Side-chain swaps in a nanobody designed against the Clp protease proteolytic subunit

The target is the ATP-dependent Clp protease proteolytic subunit.

Target sequence: MSYSGERDNFAPHMALVPMVIEQTSRGERSFDIYSRLLKERVIFLTGQVEDHMANLIVAQMLFLEAENPEKDIYLYINSPGGVITAGMSIYDTMQFIKPDVSTICMGQAASMGAFLLTAGAKGKRFCLPNSRVMIHQPLGGYQGQATDILIRNSCP

Starting nanobody, numbered sequentially along the chain: QVQLVESGGGVVQPGRSLRLSCAASGFDFDRIVMGWYRQAPGKQRELVASILTFTGATNYADSVKGRFTISRDNSKNTMYLQMNSLKPEDTAVYYCAKDARRSSSGYYDYWGQGTQVTVSS

A model of the two together, with the target as the first chain:
Amino acid sequence: MSYSGERDNFAPHMALVPMVIEQTSRGERSFDIYSRLLKERVIFLTGQVEDHMANLIVAQMLFLEAENPEKDIYLYINSPGGVITAGMSIYDTMQFIKPDVSTICMGQAASMGAFLLTAGAKGKRFCLPNSRVMIHQPLGGYQGQATDILIRNSCP
Amino acid sequence: QVQLVESGGGVVQPGRSLRLSCAASGFDFDRIVMGWYRQAPGKQRELVASILTFTGATNYADSVKGRFTISRDNSKNTMYLQMNSLKPEDTAVYYCAKDARRSSSGYYDYWGQGTQVTVSS
């Protein structure tokens, strides 16, 4: 819990996820902002990569495949990296499912984050103008795919 | 019915510019990946540039970076390729492509008919 992109637990009245309202012919429907963007096939990978976050991303990808196996999925990445085996579960799911996964770097994609950025479908990998991409080899034995190339603000 | 129609090709001298257009219809243009590809005689098609039409984020092949600019106008369902400082190596048929869902066979879903660009003295 201490790792997540969320702020530390603190006094009651914790940080809220914003709600948005969708107008329909049958009235108003309310969503948290992330659920509303998921309807648009948008998934966020934010903060250090760890098992709980990876499971949620995998679940969202599987859900979107079931919803429509023919439409692209958009994975926005802002991550310094993290646990390699968690990152590999996301990578394997990206390769396993039928939809192409487009990857978009916002802020940073470093280490495992950069690896996942490069795992996006060819021609569907993007960096926002002020984003940074960094790759360096892991220290230990083989635990995931990494490149020897340091990449700065460029997409594959 | 998805349609992609390229235009703006021609014969130009090295160092000159051309602007290609891809008029698109039959799908939601403003939330997808669009791309320009090119194929020179005897070579495989290669990606030149792509754009995520929602945000305007772009991707370029190294061979054209700094010289070509991909853009779009979502109100006209049109993608553009501004090609500056053209070189003889840029001679090819240029195709626009809609975000192809990769099939089990690896095909792109939709292509235009292509527009010829020839750079020669």

Every structure and outcome here is a computed prediction, and none rests on a binding measurement.

1. The swap L52->Y, in the binder's CDR2, ranks worse than the starting design, which remains the reference. Neither molecule can be placed reliably on the target, so there are no contacts to explain the difference.

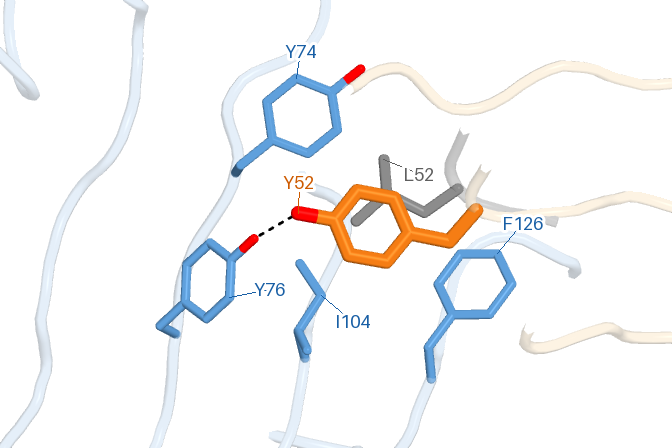
The L52->Y swap, with the old side chain in gray, the new one in orange, and target residues Y74, Y76, I104 and F126 in blue. Each close-up shows one of several predicted models, with close polar atoms joined by dashes; some don't hold up in repeat predictions, and the text doesn't count them.

2. A100->K, in CDR3, is predicted to be beneficial, and this variant becomes the reference. The binder now has a well-defined pose, in which the backbone of K100 forms a hydrogen bond to target D72. Alanine has the same backbone groups, so that bond alone does not explain the gain. The added positive charge may suit a surface that carries the acidic target residues D72 and D100.

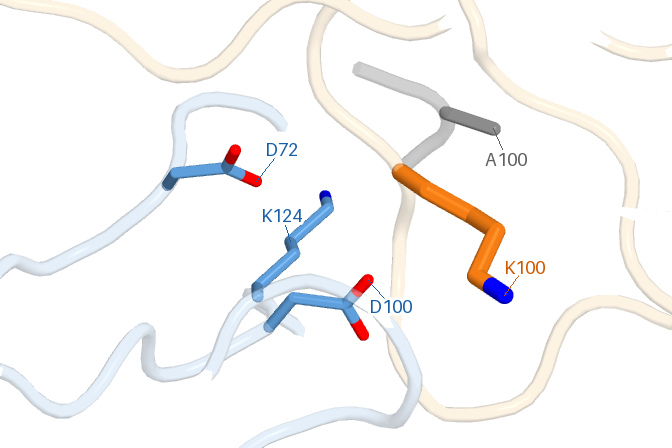
A100->K beside target D72, D100 and K124.

3. In CDR1, I32->V is expected to hurt badly. The reference's I32 rests against the ring of target Y74, whereas the variant has no dependable pose. Valine is just one carbon smaller, which suggests that the full bulk of isoleucine matters, either for reaching the target or for supporting the loop.

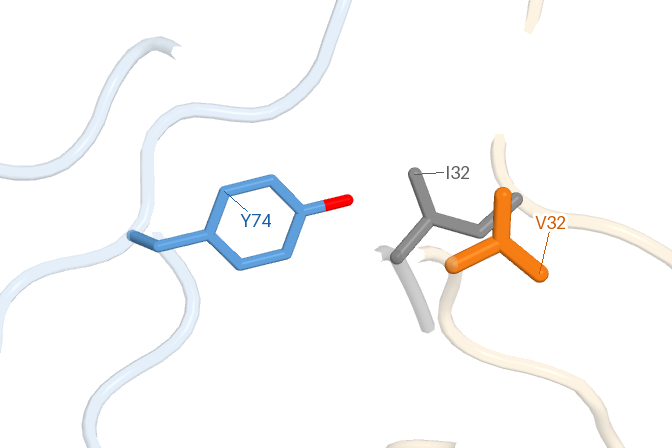
I32->V with target Y74.

4. The CDR3 swap R102->G ranks far worse than the reference. R102 hydrogen-bonds to target D100 through its backbone, and with glycine the binding mode becomes uncertain. Glycine could in principle make the same bond, so the cost may lie in a more flexible loop or in the loss of positive charge near an acidic residue.

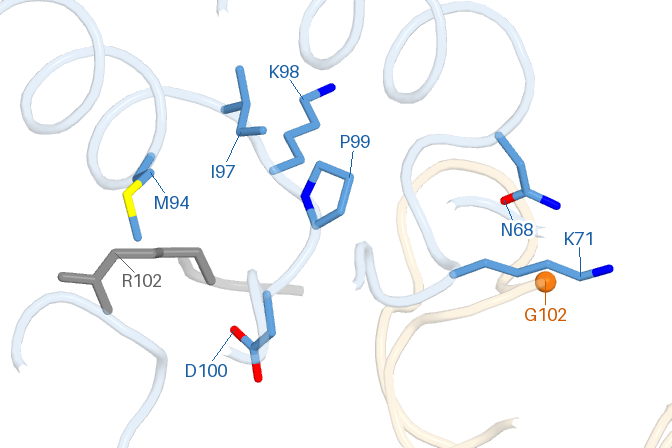
R102->G overlaid on the reference pose, with target residues including K98, P99 and D100.

5. D99->R, also in CDR3, is predicted to be strongly deleterious. Binder D99 lies against target K71 and hydrogen-bonds to the backbone of target D72, despite sitting close to that residue's negative charge. Reversing the charge might seem favorable, yet the variant finds no reliable placement. Arginine probably cannot reproduce the hydrogen bond of the short aspartate, and target K71 may repel it.

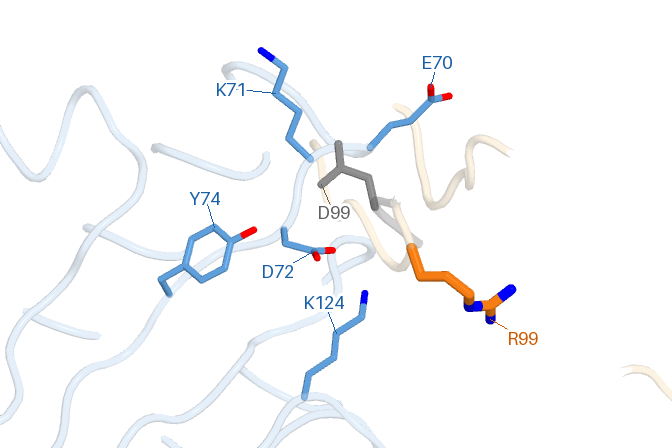
D99->R overlaid on the reference pose, near target E70, K71, D72, Y74 and K124.

6. A variant combining D99->L and K100->V in CDR3 ranks far worse. It has no clear pose to replace the one in which both old residues hydrogen-bond to target D72. Leucine resembles aspartate in shape but has no polar side-chain atoms, and valine removes a positive charge. This pair alone cannot show how the cost is shared.

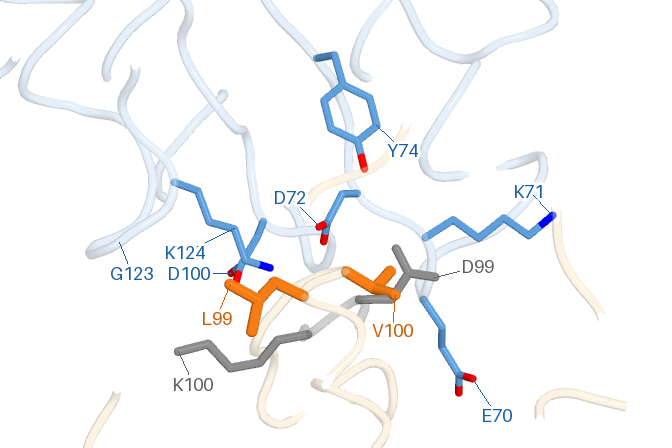
D99->L and K100->V overlaid on the reference pose, with target residues including K71, D72, D100 and K124.

7. The CDR2 swap A57->Y is expected to hurt greatly. The methyl group of A57 sits against target F126, and with tyrosine the binder's position is no longer well defined. An aromatic neighbor does not guarantee ring stacking: where alanine already makes contact, there is probably too little room for a ring.

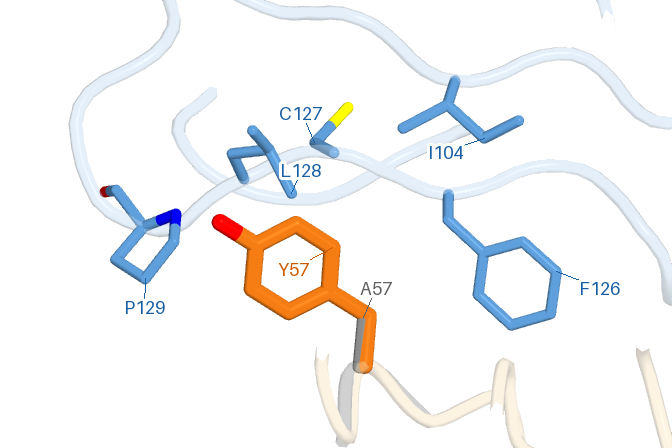
A57->Y overlaid on the reference pose, near target I104, F126, C127, L128 and P129.

8. D99->G ranks far worse than the reference. Glycine removes the negative charge near target D72, but also the side chain that meets target K71 and bonds to the D72 backbone, and no convincing pose remains. Together with the arginine and leucine variants, this suggests that aspartate's contacts, or its shaping of CDR3, outweigh the repulsion.

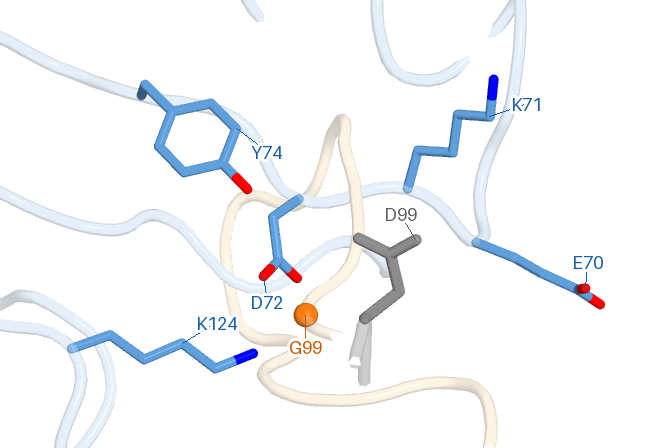
D99->G overlaid on the reference pose, with target residues including K71 and D72.

9. Together, the CDR3 swaps S103->I and D109->R are predicted to be deleterious. In the reference, S103 has no persistent contact with the target, while D109 lies against target E70, acid beside acid. Arginine could in principle pair with that glutamate, but the variant's pose is too uncertain to show it. The contacts do not explain the decline, and neither swap can be singled out.

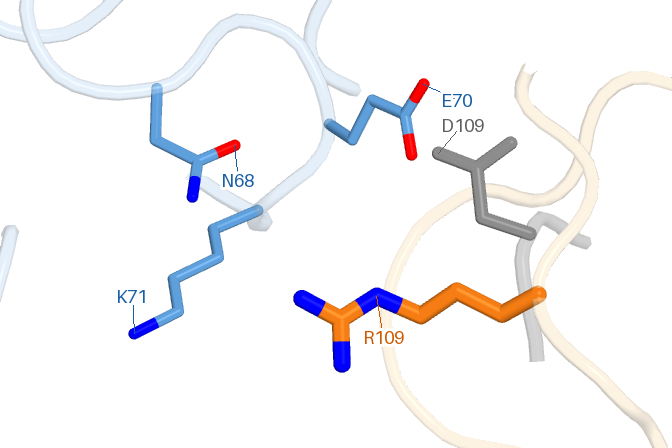
D109->R beside target N68, E70 and K71.

10. With R102->Y, the design ranks far worse. The reference's backbone hydrogen bond from R102 to target D100 again gives way to an unresolved binding mode. Tyrosine is bulky and lacks glycine's backbone freedom, so flexibility cannot account for both results. Something particular to arginine, perhaps its charge, is the likelier requirement.

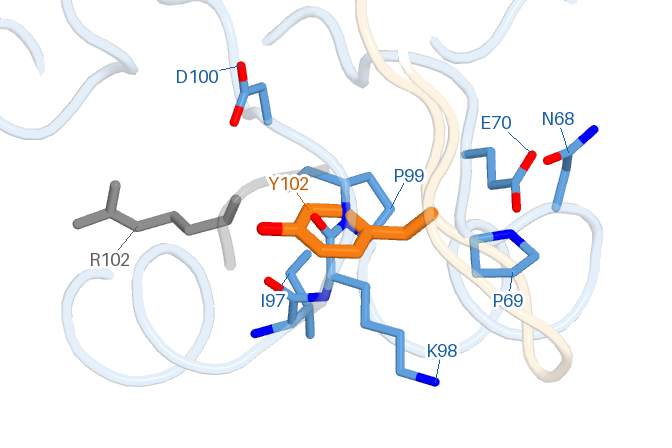
R102->Y overlaid on the reference pose, with target residues including E70, K98 and D100.

11. Pairing L52->I in CDR2 with D109->A in CDR3 is expected to hurt severely. L52 nestles among target Y74, I104 and F126, and D109 touches target E70, but the variant cannot be positioned with confidence. Isoleucine branches closer to the backbone than leucine and may fit this hydrophobic patch poorly, although the loss of D109 could also be responsible.

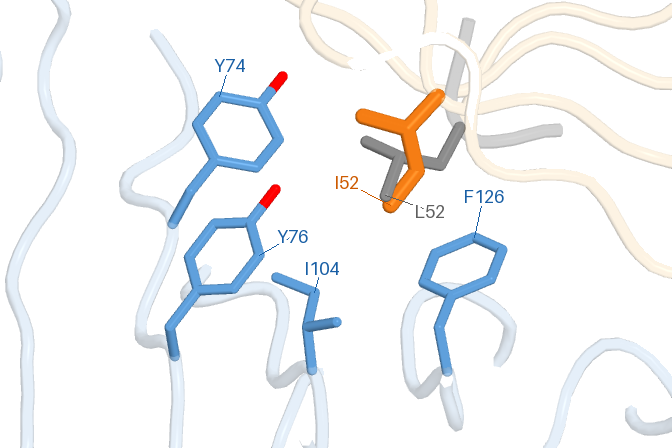
L52->I among target Y74, Y76, I104 and F126.

12. I32->D in CDR1, combined with R101->Y in CDR3, is predicted to be highly deleterious. The reference sets I32 against target Y74 and R101 against target E70 and K98, while the variant lacks a trustworthy pose. Either placing a carboxylate at a nonpolar contact or removing a positive charge beside target E70 could be costly.

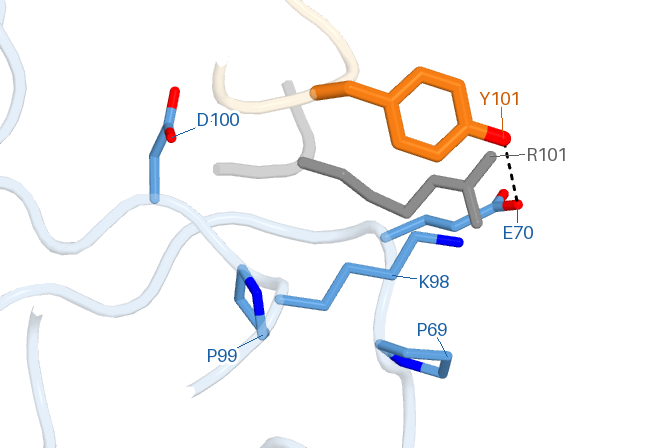
R101->Y with target P69, E70, K98, P99 and D100.

13. T55->V, in CDR2, ranks better and joins K100 in the new reference. Both threonine and valine contact target L128. The two are nearly the same shape, but valine has a methyl group in place of the hydroxyl, which plausibly makes it a better partner for a nonpolar leucine.

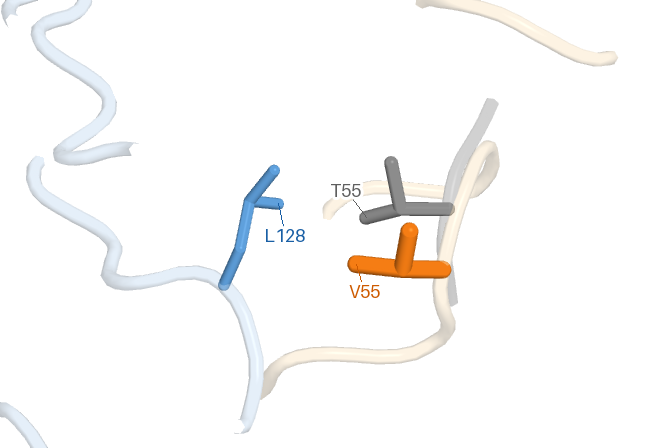
T55->V next to target L128.

14. The CDR1 swap D28->T is predicted to be neutral and is not carried forward. D28 sits near the negative charge of target E40, whereas threonine makes no lasting contact. Elsewhere, binder L47 comes to rest against target G123. Since the ranking hardly moves, the repulsion at position 28 probably costs little.

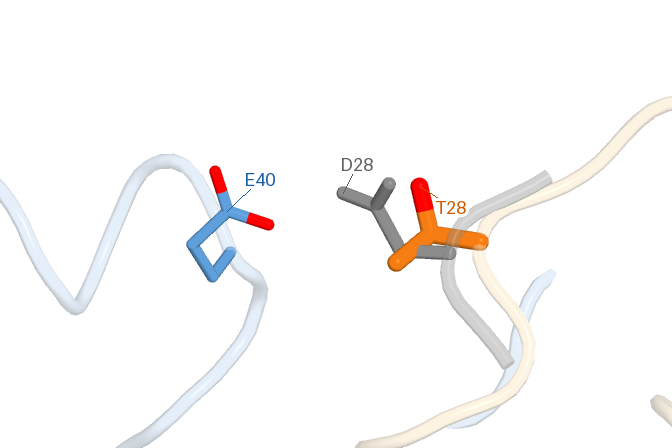
D28->T with target E40.

15. A variant carrying A57->L in CDR2 and K100->N in CDR3 ranks far worse. In the current reference, A57 meets target F126, while K100 forms a salt bridge with target D100 and a hydrogen bond to the backbone of target K98. The variant has no settled pose. Leucine may crowd position 57, as tyrosine seems to, and asparagine cannot form a salt bridge, but the two effects are not separated.

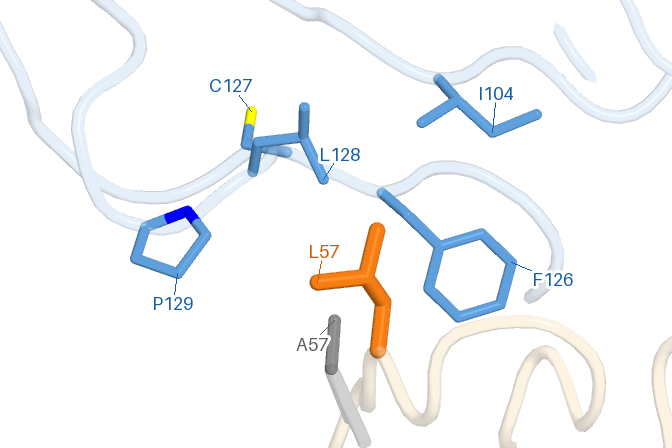
A57->L near target I104, F126, C127, L128 and P129.

16. F54->D in CDR2, together with K100->V in CDR3, is expected to help greatly, and the variant becomes the reference. Position 54 only grazes target Y76, before and after. At position 100, the lysine's links to target K98 and D100 give way to a hydrogen bond from the valine backbone to target K124. The contacts of CDR1 also shift: binder R31 now lies against target V42 and Y74 and bonds to Y74 through its backbone. Binder I32 loses its close packing on that tyrosine, V33 loses its backbone bond to it, and D28 no longer sits near target E40. Aspartate may suit a lightly contacted site better than a large hydrophobic ring, and valine may help reseat the loops, but the credit belongs to the pair. Valine's presence here hints that D99->L is the main liability in variant 6, although the backgrounds differ.

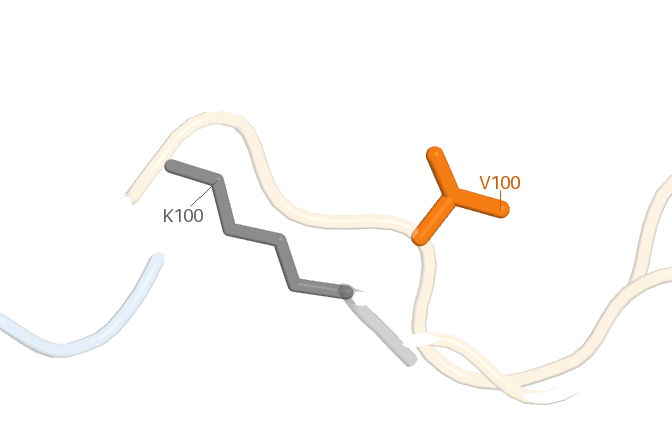
K100->V, with the earlier binder overlaid on the new pose and no target residue near enough to be drawn.

17. L52->F is predicted to be strongly deleterious. Phenylalanine touches the same target residues as leucine, namely Y74, I104 and F126, and binder D54 even gains a hydrogen bond to target Y76. The contacts therefore do not explain the loss. Variants with tyrosine or isoleucine here also rank worse, the latter alongside another swap, which suggests that the patch selects for leucine's shape as well as its hydrophobicity.

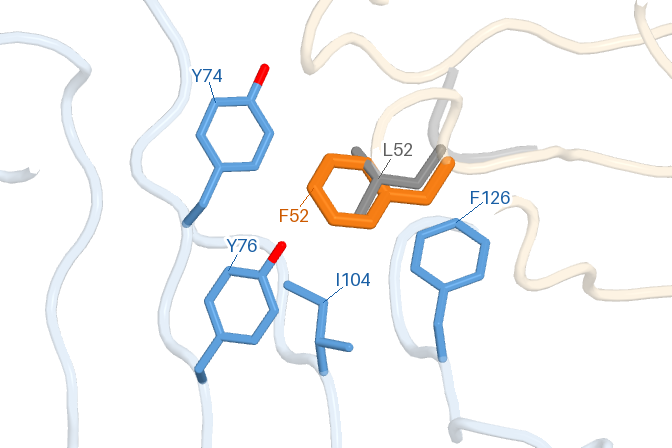
L52->F among target Y74, Y76, I104 and F126.

18. I32->T ranks far worse than the reference. Both side chains only brush target Y74, but the neighboring binder residue R31 loses its contact with target V42 and its backbone bond to Y74, and leans against target E40 instead. In keeping with the valine and aspartate variants, isoleucine may hold CDR1 in shape even when it has little direct contact with the target.

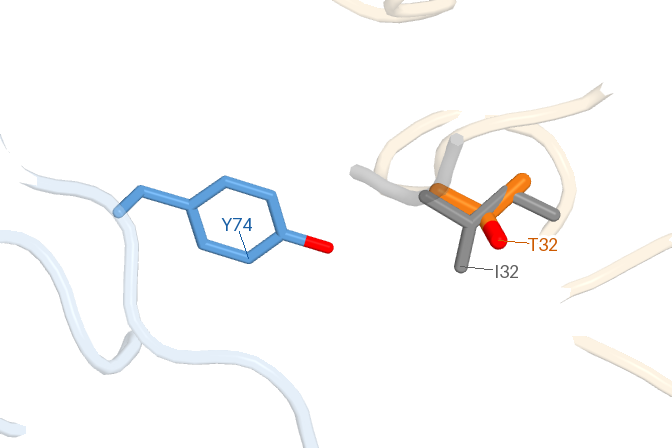
I32->T beside target Y74.

The best design overall is variant 16, which differs from the start by F54->D, T55->V and A100->V. It ranks far better than the start, and its interface is predicted with confidence.

Final sequence: QVQLVESGGGVVQPGRSLRLSCAASGFDFDRIVMGWYRQAPGKQRELVASILTDVGATNYADSVKGRFTISRDNSKNTMYLQMNSLKPEDTAVYYCAKDVRRSSSGYYDYWGQGTQVTVSS

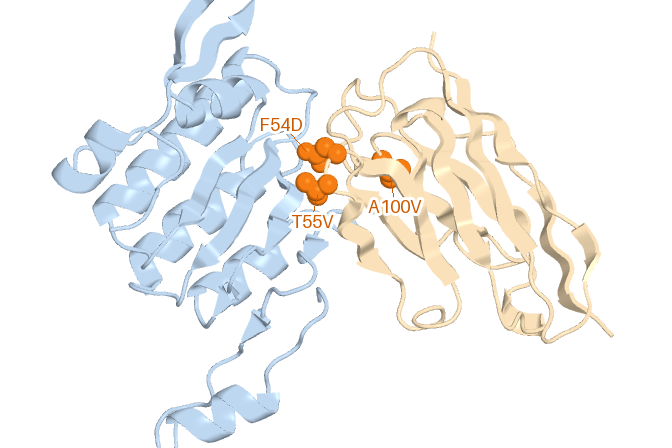
The whole final complex, with the target in pale blue, the binder in pale orange, and the side chains that differ from the start as orange spheres.

The predictions favor a binder that covers the target's hydrophobic surface at Y74, I104, F126 and L128 with closely fitted aliphatic side chains. In CDR2, this means leucine at 52, valine at 55 against target L128, and a small alanine at 57 against target F126. From CDR1, V33 adds packing on target K124 and F126.

Polar contacts surround this patch in the model, many involving backbone atoms. Binder R31 forms a salt bridge with target E40 and a backbone bond to target Y74, probably supported by isoleucine at 32. Binder S50 and N59 bond to the backbones of target G123 and R125, respectively. In CDR3, the V100 backbone bonds to target K124, R101 bonds to the backbones of target E70 and K98, and Y107 rests on target E70. Of these, positions 31, 50, 59 and 107 are never varied, nor is 33, so their roles rest on the modelled structure alone. D54 and V100 are favored as a pair, as is keeping D99 and R102.

The predictions disfavor aromatic rings at 52, bulk at 57, and smaller or more polar side chains at 32. They also give no support to removing an acid simply because it lies near another: none of the variants that replace binder D28, D99 or D109 ranks better than its reference.